The target is a branched-chain amino acid transport system permease protein from Alphaproteobacteria, or possibly one domain of it: MVYKIDADADRQYIEEFRKMPIGAHSPGLQRVLTIMRLDRGGDQYILVCRKLFEEYVIGKMPPDRDDPIEIEDDMVFATREEAEWEMFCRRWREHTGESINRPFGDE

The starting binder is an antibody Fv: VH: EVQLVQSGAEVKKPGESLKISCKGSGYTFTDFLIGWVRQMPGKGLEWMGIIDLKKSYTRYSPSFQGQVTISADKSITTAYLQWSSLKASDTAMYYCARVKDIYGRLIFELWGQGTLVTVSS VL: DIVMTQTPLSSPVTLGQPASISCRSSQSLQTFFGINFLSWLQQRPGQPPRLLIYEASNRASGVPDRFSGSGAGTDFTLKISRVEAEDVGVYYCMQELQPPLTFGGGTKVEIK

Co-folded model of the target and the binder:
């Protein structure tokens, strides 16, 4: 809660997450992810599996839980890792103001 | 009453076919998935596969891919596990489970009583 | 495949005393979205498995509050605050993060 993500001091964790979005993470990356998961009072994203283990999309939870989930149909991911990378990049921009212009996978 | 009732124990010989059943009642059958789990005598639990009844999609554990067939008949709210040619190593207890799918978060919330399959010469 | 390691293998406990069962996964079961894909099952002698805890810490319907789950990432614990005679059985952790879905080897809880 007291730690704020710093685009310079925490930069090494971008590549660590990109290489292994799901897996054993360093204590530093764990801290960054914990901060990114905190509710900031607004848009909450969820991962929606449309075809079990094969097709993922990002959904947006509405403020009123009685309203339907808004699905982002224009972005479809073949793996959970790809979707995790997208969400990390969104949260990084929200917390630091800096965009990550690196796609998941190659490189 | 919500329940899963499995077919009775089976005694078979190697090479014979077998189809065991798992009947769901007391709930909307197609709102859930059905998973199959093997427990060999004196051993732990092994996931065999899962069927999504609404999307008509089946996923197998690699260890069981090509070894068994998972299917369902929605009109009688029944899922099936089937072998075309049993082996002695198929001797085990087989459980079905009702699986709740919350956008890919799977919860194995209700289990059948099990079907003992014995394969011996 | 995600390997699930449980300790202890056997947990003899005195009636009314607590029991604690550990489960460790070979990789994190916690995703960016914060969900821990870990369940605890109970299998009483001669009975099918029964869901106790899902998503690491949520008690399933009908499960007594003496059962609690905790942990995140790779290390998870099931606790029974006061063991009763009906709690005898084998307890399994299970991961639902990715196929193949895998179980721990089991922990036998018994009354001494």

The site spans the target's strands from Tyr45 to Lys51, the loop at Leu52 and Phe53, and helices carrying Arg37, Arg80, Glu84 and Met87. Broadly, the heavy chain covers the strands and loop, and the light chain faces the helices. Binder residues are prefixed H: or L:, target residues have no prefix, and numbering is sequential along each chain. All structures and outcomes here come from computation, not experiment. Each candidate is ranked against the working design, the best variant up to that point.

## Candidate 1

In terms of predicted binding, L:Phe33Gln/L:Gln98Glu leaves the binder on par with the start, which remains the working design. Glutamine keeps the phenylalanine's contacts with Ile46 and Leu47 but gives up Tyr45, Glu84 and Met87. L:Gln98 only grazes Phe53, while its replacement sits near the like-charged Glu81. The ring at L:33 appears dispensable.

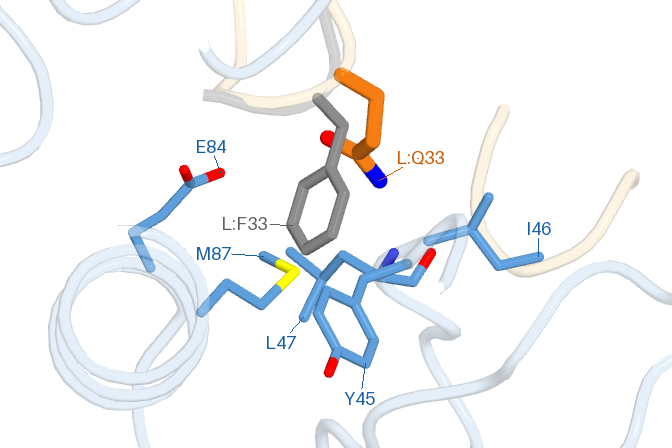
L:Phe33Gln beside Tyr45, Ile46, Leu47 and Met87, with the old side chain gray, the new one orange and target residues blue. These views use one predicted model apiece and draw its polar contacts as dashes; the text goes by what most predictions agree on, which may be fewer bonds.

## Candidate 2

The modelled grip of the L:Phe32Tyr/L:Gln98Ile/L:Pro99Leu variant loosens sharply. In the working design, L:Phe32 fills a largely hydrophobic pocket lined by Phe17, Leu33, Met36, Met87, Phe88 and Arg91, and L:Pro99 rests on Phe53. Burying a hydroxyl or freeing the proline's backbone could be costly, but the variant has no reliable pose to inspect.

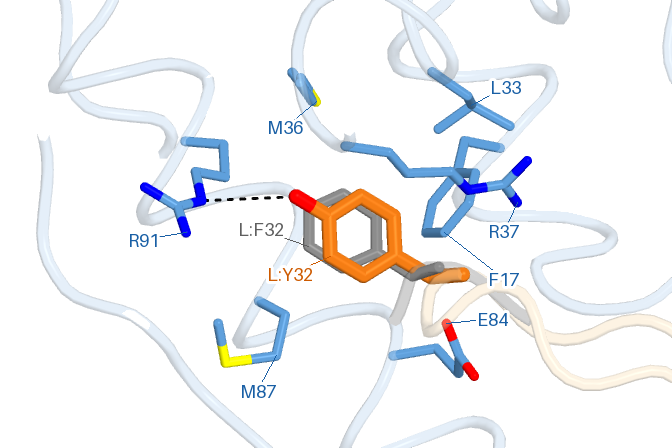
L:Phe32Tyr among Phe17, Leu33, Met36 and Met87.

## Candidate 3

The interface after H:Asp101Leu/H:Gly104Asp is predicted to be far more stable, and this becomes the working design. Where glycine hardly reaches the target, H:Asp104 lies against Leu47 and forms a salt bridge with Arg80. H:Leu101 brushes Cys49 and Leu52, replacing an aspartate with no steady partner. Nearby, H:Trp47 gains contact with Phe53, and H:Arg59 hydrogen-bonds to the Leu52 backbone. The salt bridge is an attractive explanation, though neither replacement is tested alone.

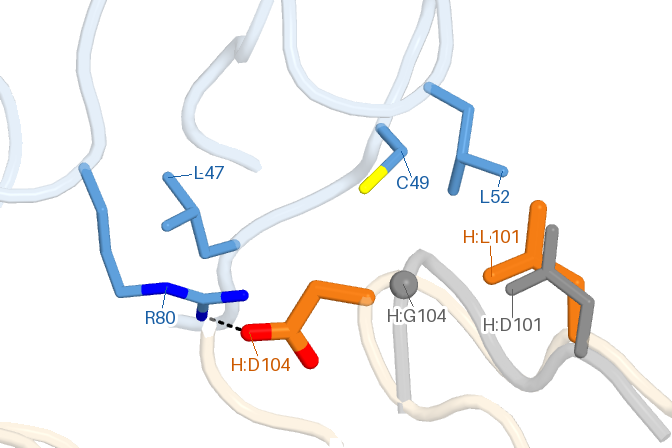
H:Gly104Asp and H:Asp101Leu with Leu47, Cys49, Leu52 and Arg80.

## Candidate 4

With H:Tyr57Leu/H:Leu106Ile/L:Gln30Glu introduced, predicted affinity holds about steady, so the working design stays. Both heavy-chain positions let go of Leu52, although H:Leu57 keeps Lys51 and H:Ile106 keeps Phe53. L:Glu30 turns a glancing contact with Arg37 into a salt bridge, which may offset the lost packing.

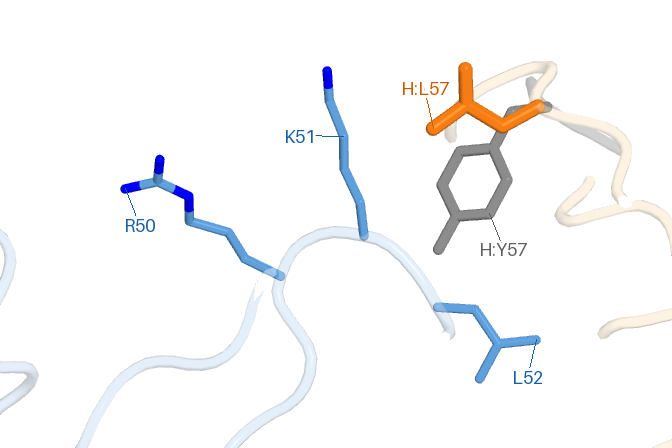
H:Tyr57Leu beside Arg50, Lys51 and Leu52.

## Candidate 5

Introduced into the working design, H:Leu106Met/L:Phe32Asp/L:Phe33Ile produces a loss in computed binding. Methionine preserves the contacts with Leu52 and Phe53. L:Asp32 pairs with Arg91, but it abandons most of the pocket and brings negative charge close to Glu84, while L:Ile33 scarcely meets the target. The light-chain replacements therefore look the likelier cause.

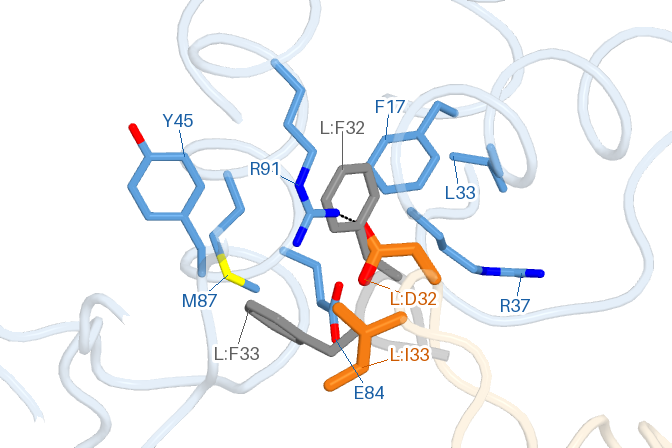
L:Phe32Asp and L:Phe33Ile with Phe17, Tyr45, Glu84 and Arg91.

## Candidate 6

For H:Leu106Tyr/L:Gln30Val/L:Thr31Asn, the prediction is severely impaired binding. Beforehand, H:Leu106 sits against Leu52 and Phe53, L:Gln30 is peripheral, and the L:Thr31 backbone hydrogen-bonds to Arg37. Tyrosine may be too bulky beside the target's loop, but the variant cannot be placed with confidence, so its contacts offer no explanation.

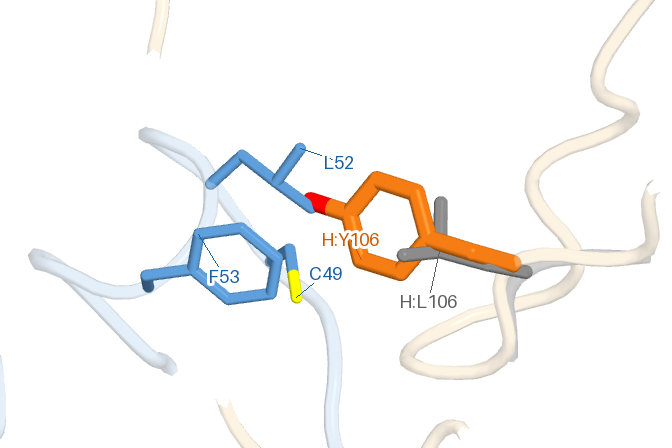
H:Leu106Tyr laid onto the earlier design's pose, near Cys49, Leu52 and Phe53.

## Candidate 7

H:Asp104Phe/L:Thr31Lys/L:Pro99Ile is expected to make the binder far inferior to the working design. Phenylalanine cannot keep the salt bridge to Arg80, lysine adds positive charge at a position next to Arg37, and the proline against Phe53 is gone. Any of these could matter, and the modelled complex is too uncertain to distinguish them.

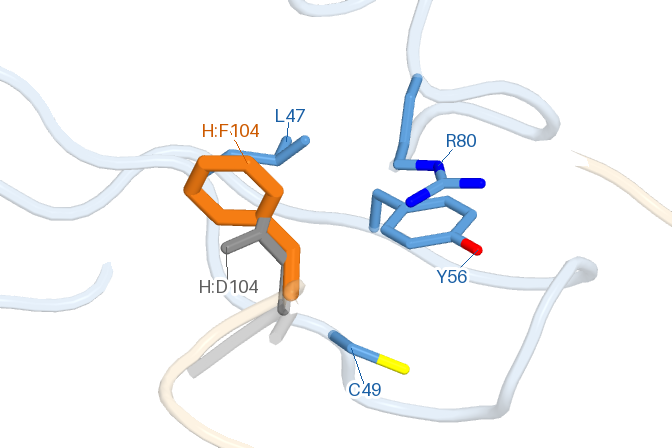
H:Asp104Phe with Leu47, Cys49, Tyr56 and Arg80.

## Candidate 8

The predicted grip of the L:Thr31Gly/L:Phe32His/L:Phe37Gly variant neither tightens nor loosens appreciably, and it is not carried forward. Histidine trades much of the pocket packing for hydrogen bonds to Glu84 and Arg91. L:Gly31 loses the backbone bond to Arg37, but L:Gln30 picks one up, while L:Gly37 leaves Arg80. Polar contacts can apparently make up for some hydrophobic burial here.

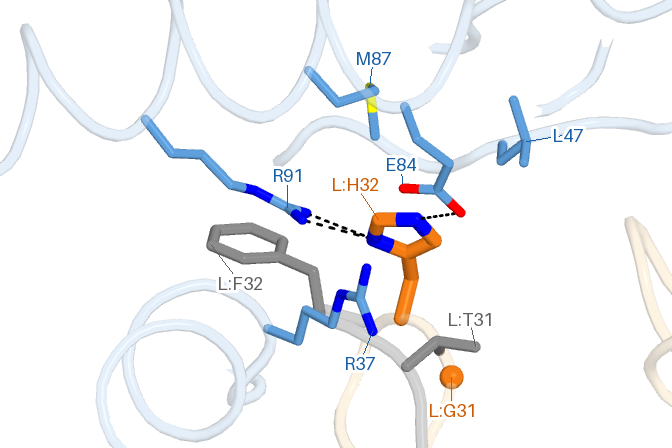
L:Phe32His and L:Thr31Gly near Arg37, Glu84 and Arg91, with the old binder laid onto the new pose.

## Candidate 9

After L:Ser28Leu/L:Thr31Trp/L:Phe33Val, the modelled interface is less stable. L:Leu28 shifts from Gly23 to the target's Gln30 and Leu33, and the tryptophan reaches Ile22, Arg37 and Glu84. Valine, however, exchanges all the phenylalanine's partners for Gln44, and L:Phe32 loses Met36 and its backbone bond to Glu84. The new contacts seem to come at the price of a poorly seated loop.

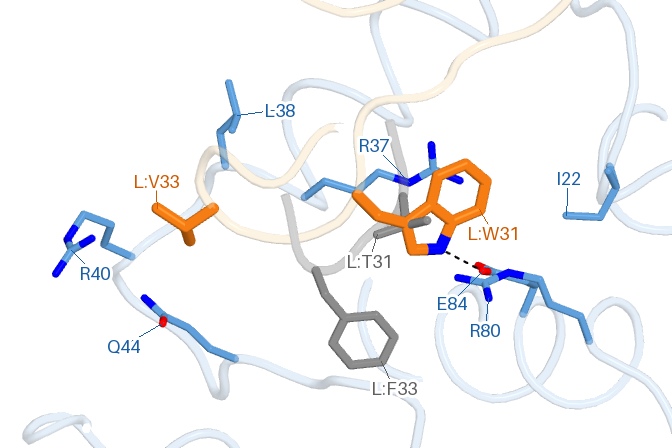
L:Phe33Val and L:Thr31Trp near Ile22, Arg37, Gln44 and Glu84, with the old binder laid onto the new pose.

## Candidate 10

With H:Tyr103Pro/L:Leu101Thr introduced, computed affinity falls steeply. Tyrosine spans Ile46, Val48, Met61 and Ile69, whereas proline reaches only Val48, though the backbone bond with Cys49 survives. L:Thr101 also loses the leucine's contact with Phe53. Both replacements remove hydrophobic packing, which probably accounts for the drop.

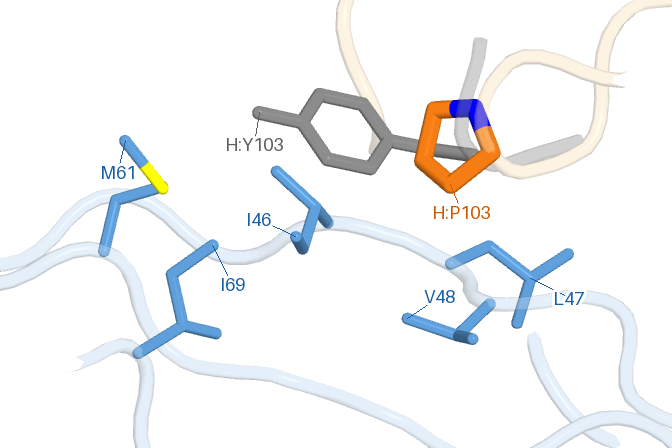
H:Tyr103Pro against Ile46, Val48, Met61 and Ile69.

## Candidate 11

In the working design, H:Ile50Arg/L:Phe33Leu produces a large loss in predicted binding. H:Ile50 normally touches Leu52, a nonpolar neighbour that would seem ill suited to a long, charged arginine. Leucine at L:33 removes the ring lying between the strand and Met87. No dependable pose emerges, so the cause stays open.

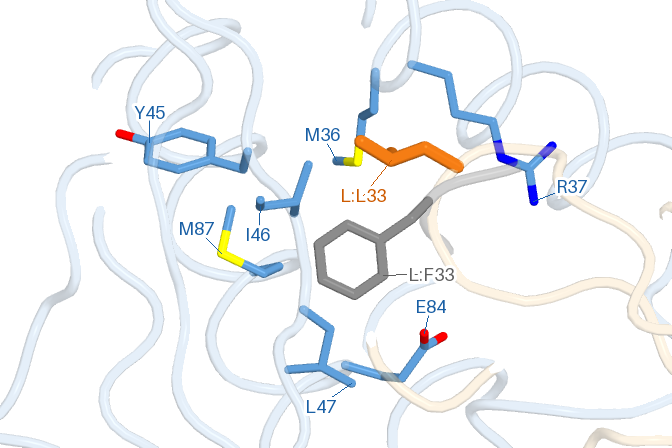
L:Phe33Leu laid onto the earlier design's pose, beside Tyr45, Ile46, Leu47 and Met87.

## Candidate 12

The calculation for H:Tyr57Leu/H:Tyr103Pro/L:Phe37Ala gives greatly impaired binding. Aromatic rings disappear from beside Leu52, the Ile46 patch and Arg80, and the new binding geometry is unresolved. H:Tyr57Leu and a trimmed L:37 are tolerated in candidates 4 and 8, so suspicion falls on the proline shared with candidate 10.

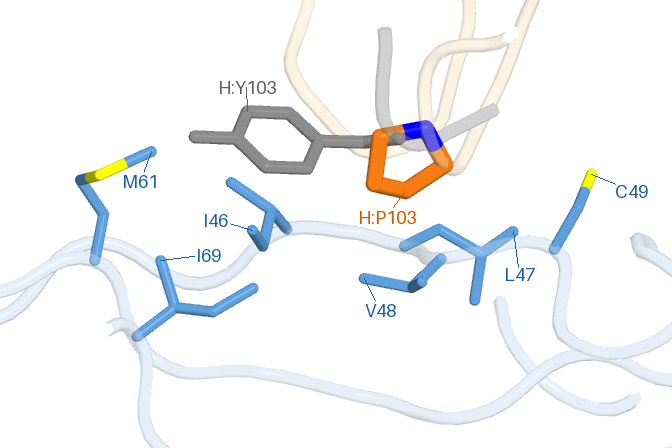
H:Tyr103Pro laid onto the earlier design's pose, with Ile46, Val48, Cys49, Met61 and Ile69.

## Candidate 13

For predicted binding, H:Tyr57Leu/H:Asp104Ala/H:Leu106Tyr ranks far below the working design. H:Ala104 makes backbone hydrogen bonds with Leu47 and Arg80 but cannot form the salt bridge. H:Tyr106 retains Leu52 and Phe53 and adds a bond to the Phe53 backbone, while H:Leu57 again loses Leu52. The missing charge is a plausible cause, although tyrosine at H:106 also features in the poorly ranked candidate 6.

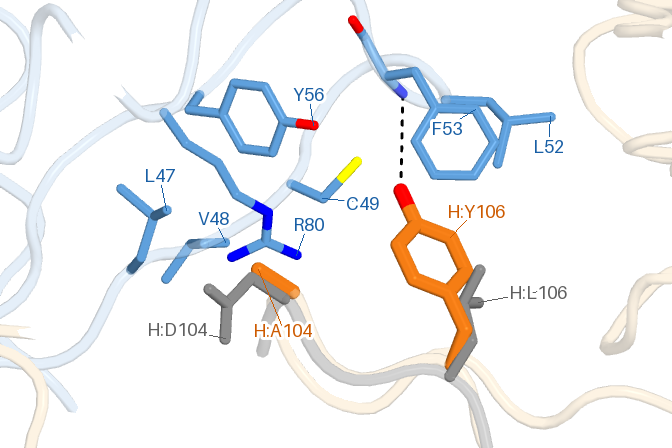
H:Asp104Ala and H:Leu106Tyr with Leu47, Leu52, Phe53 and Arg80.

## Candidate 14

The computed grip of the H:Leu106Arg/L:Phe33Tyr variant loosens greatly. Arginine puts a charge where leucine meets the nonpolar Leu52 and Phe53, and tyrosine adds a hydroxyl to a ring already surrounded by strand and helix residues. Either might fit badly, but there is no trustworthy structure to settle it.

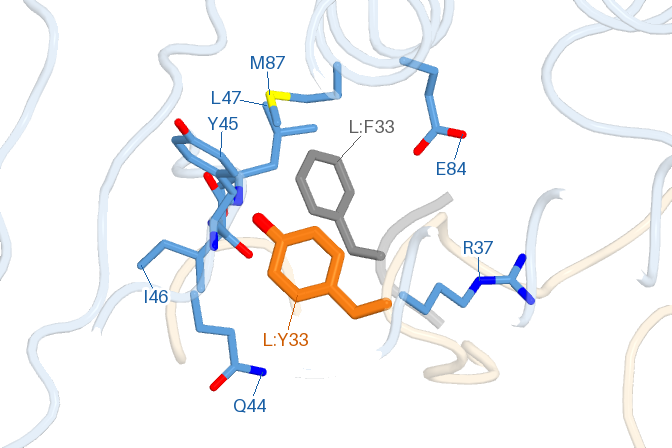
L:Phe33Tyr laid onto the earlier design's pose, near Tyr45, Leu47, Glu84 and Met87.

## Candidate 15

The interface after H:Tyr57Phe/H:Leu106Ser/L:Ser28Thr is predicted to be about as stable as before, leaving the working design unchanged. H:Phe57 keeps Lys51 and Leu52 but loses the hydrogen bond to the Leu52 backbone. H:Ser106 keeps Leu52 and releases Phe53, while L:Thr28 touches Ile22 as well as Gly23. Neither the hydroxyl at H:57 nor a full leucine at H:106 looks essential.

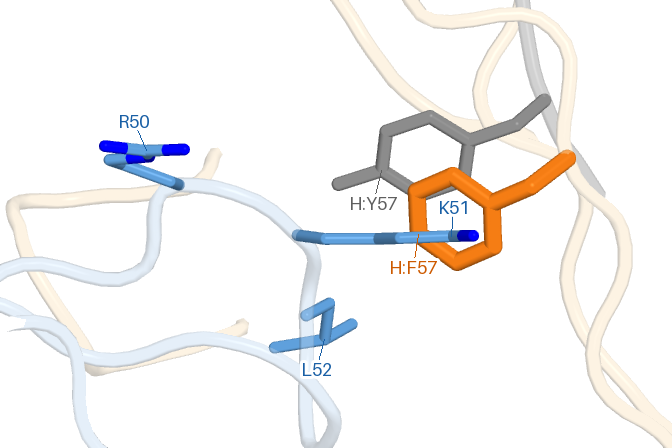
H:Tyr57Phe beside Arg50, Lys51 and Leu52.

## Candidate 16

With H:Tyr103Phe/L:Thr31Val/L:Phe33Gln introduced, predicted affinity rises, and this becomes the working design. H:Phe103 retains all the tyrosine's contacts. L:Val31 keeps the backbone bond to Arg37 and adds packing against Arg80. L:Gln33 sheds much of the ring's packing but stays on Met87 and hydrogen-bonds to the Tyr45 backbone. That glutamine brings no net gain in candidate 1, so the credit belongs to the combination.

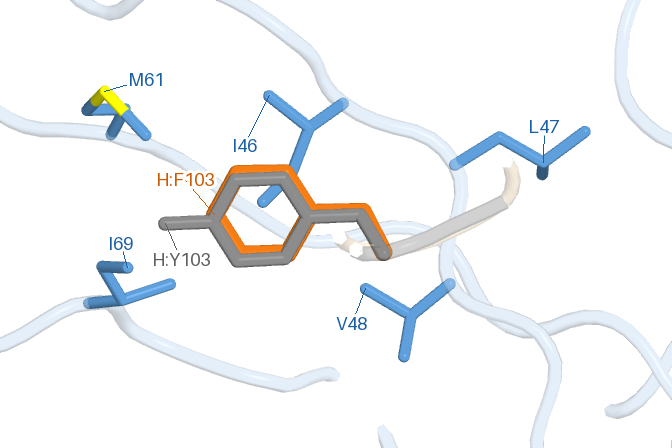
H:Tyr103Phe against Ile46, Val48, Met61 and Ile69.

## Candidate 17

Added to this working design, H:Arg59Tyr/L:Phe32Leu produces essentially no net change in computed binding and is not kept. Tyrosine stays on Phe53 and replaces the Glu54 salt bridge with packing. Leucine fills less of the pocket but holds Phe17, Met87, Phe88 and the backbone bonds. H:Trp47 and L:Leu101 gain contact with Phe53, perhaps compensating.

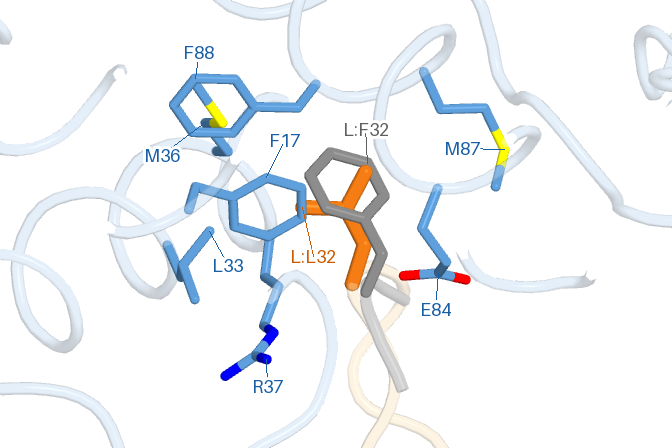
L:Phe32Leu among Phe17, Leu33, Met36, Met87 and Phe88.

## Candidate 18

For H:Asp104Gln/L:Gln33Phe, the prediction is strongly impaired binding. H:Gln104 still touches Leu47 but offers Arg80 a hydrogen bond in place of the salt bridge, and its backbone bond with Leu47 is lost. L:Phe33 rests against Tyr45 instead of bonding to its backbone. Since earlier working designs accommodate that phenylalanine, losing the aspartate is the likelier cause.

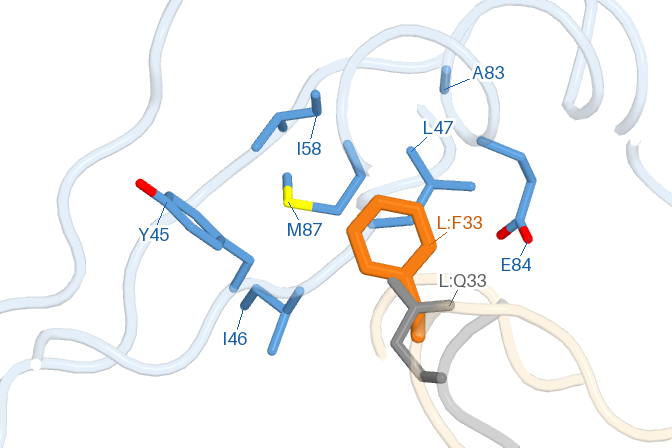
L:Gln33Phe with Tyr45, Ile46, Leu47 and Met87.

## The resulting design

Candidate 16 is the best overall and is predicted to bind far better than the start. It carries H:Asp101Leu/H:Tyr103Phe/H:Gly104Asp/L:Thr31Val/L:Phe33Gln: VH: EVQLVQSGAEVKKPGESLKISCKGSGYTFTDFLIGWVRQMPGKGLEWMGIIDLKKSYTRYSPSFQGQVTISADKSITTAYLQWSSLKASDTAMYYCARVKLIFDRLIFELWGQGTLVTVSS VL: DIVMTQTPLSSPVTLGQPASISCRSSQSLQVFQGINFLSWLQQRPGQPPRLLIYEASNRASGVPDRFSGSGAGTDFTLKISRVEAEDVGVYYCMQELQPPLTFGGGTKVEIK

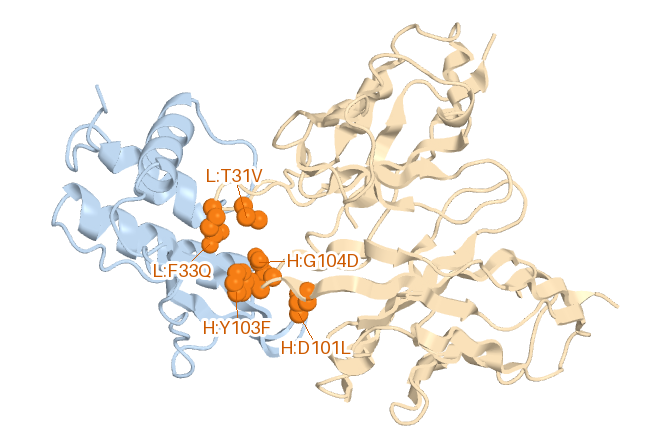
The final complex, with the target pale blue, the binder pale orange and side chains that differ from the start as orange spheres.

Because replacements always come in groups, preferences at single positions are inferences. Along the target's strand, the predictions favor an aromatic ring at H:103 over Ile46, Val48, Met61 and Ile69, followed by aspartate at H:104 to pair with Arg80. Around Leu52 and Phe53, they favor keeping H:Ile50 and L:Pro99, with a modest, uncharged side chain at H:106, while H:57 and H:59 are more forgiving.

In the helical pocket, phenylalanine suits L:32, and leucine or histidine is tolerated. On either side, the predictions favor a small residue such as valine at L:31, and glutamine or phenylalanine at L:33. They argue against proline at H:103, losing the charge at H:104, arginine at H:50 or H:106, tyrosine at H:106, aspartate or tyrosine at L:32, and branched aliphatic residues or tyrosine at L:33.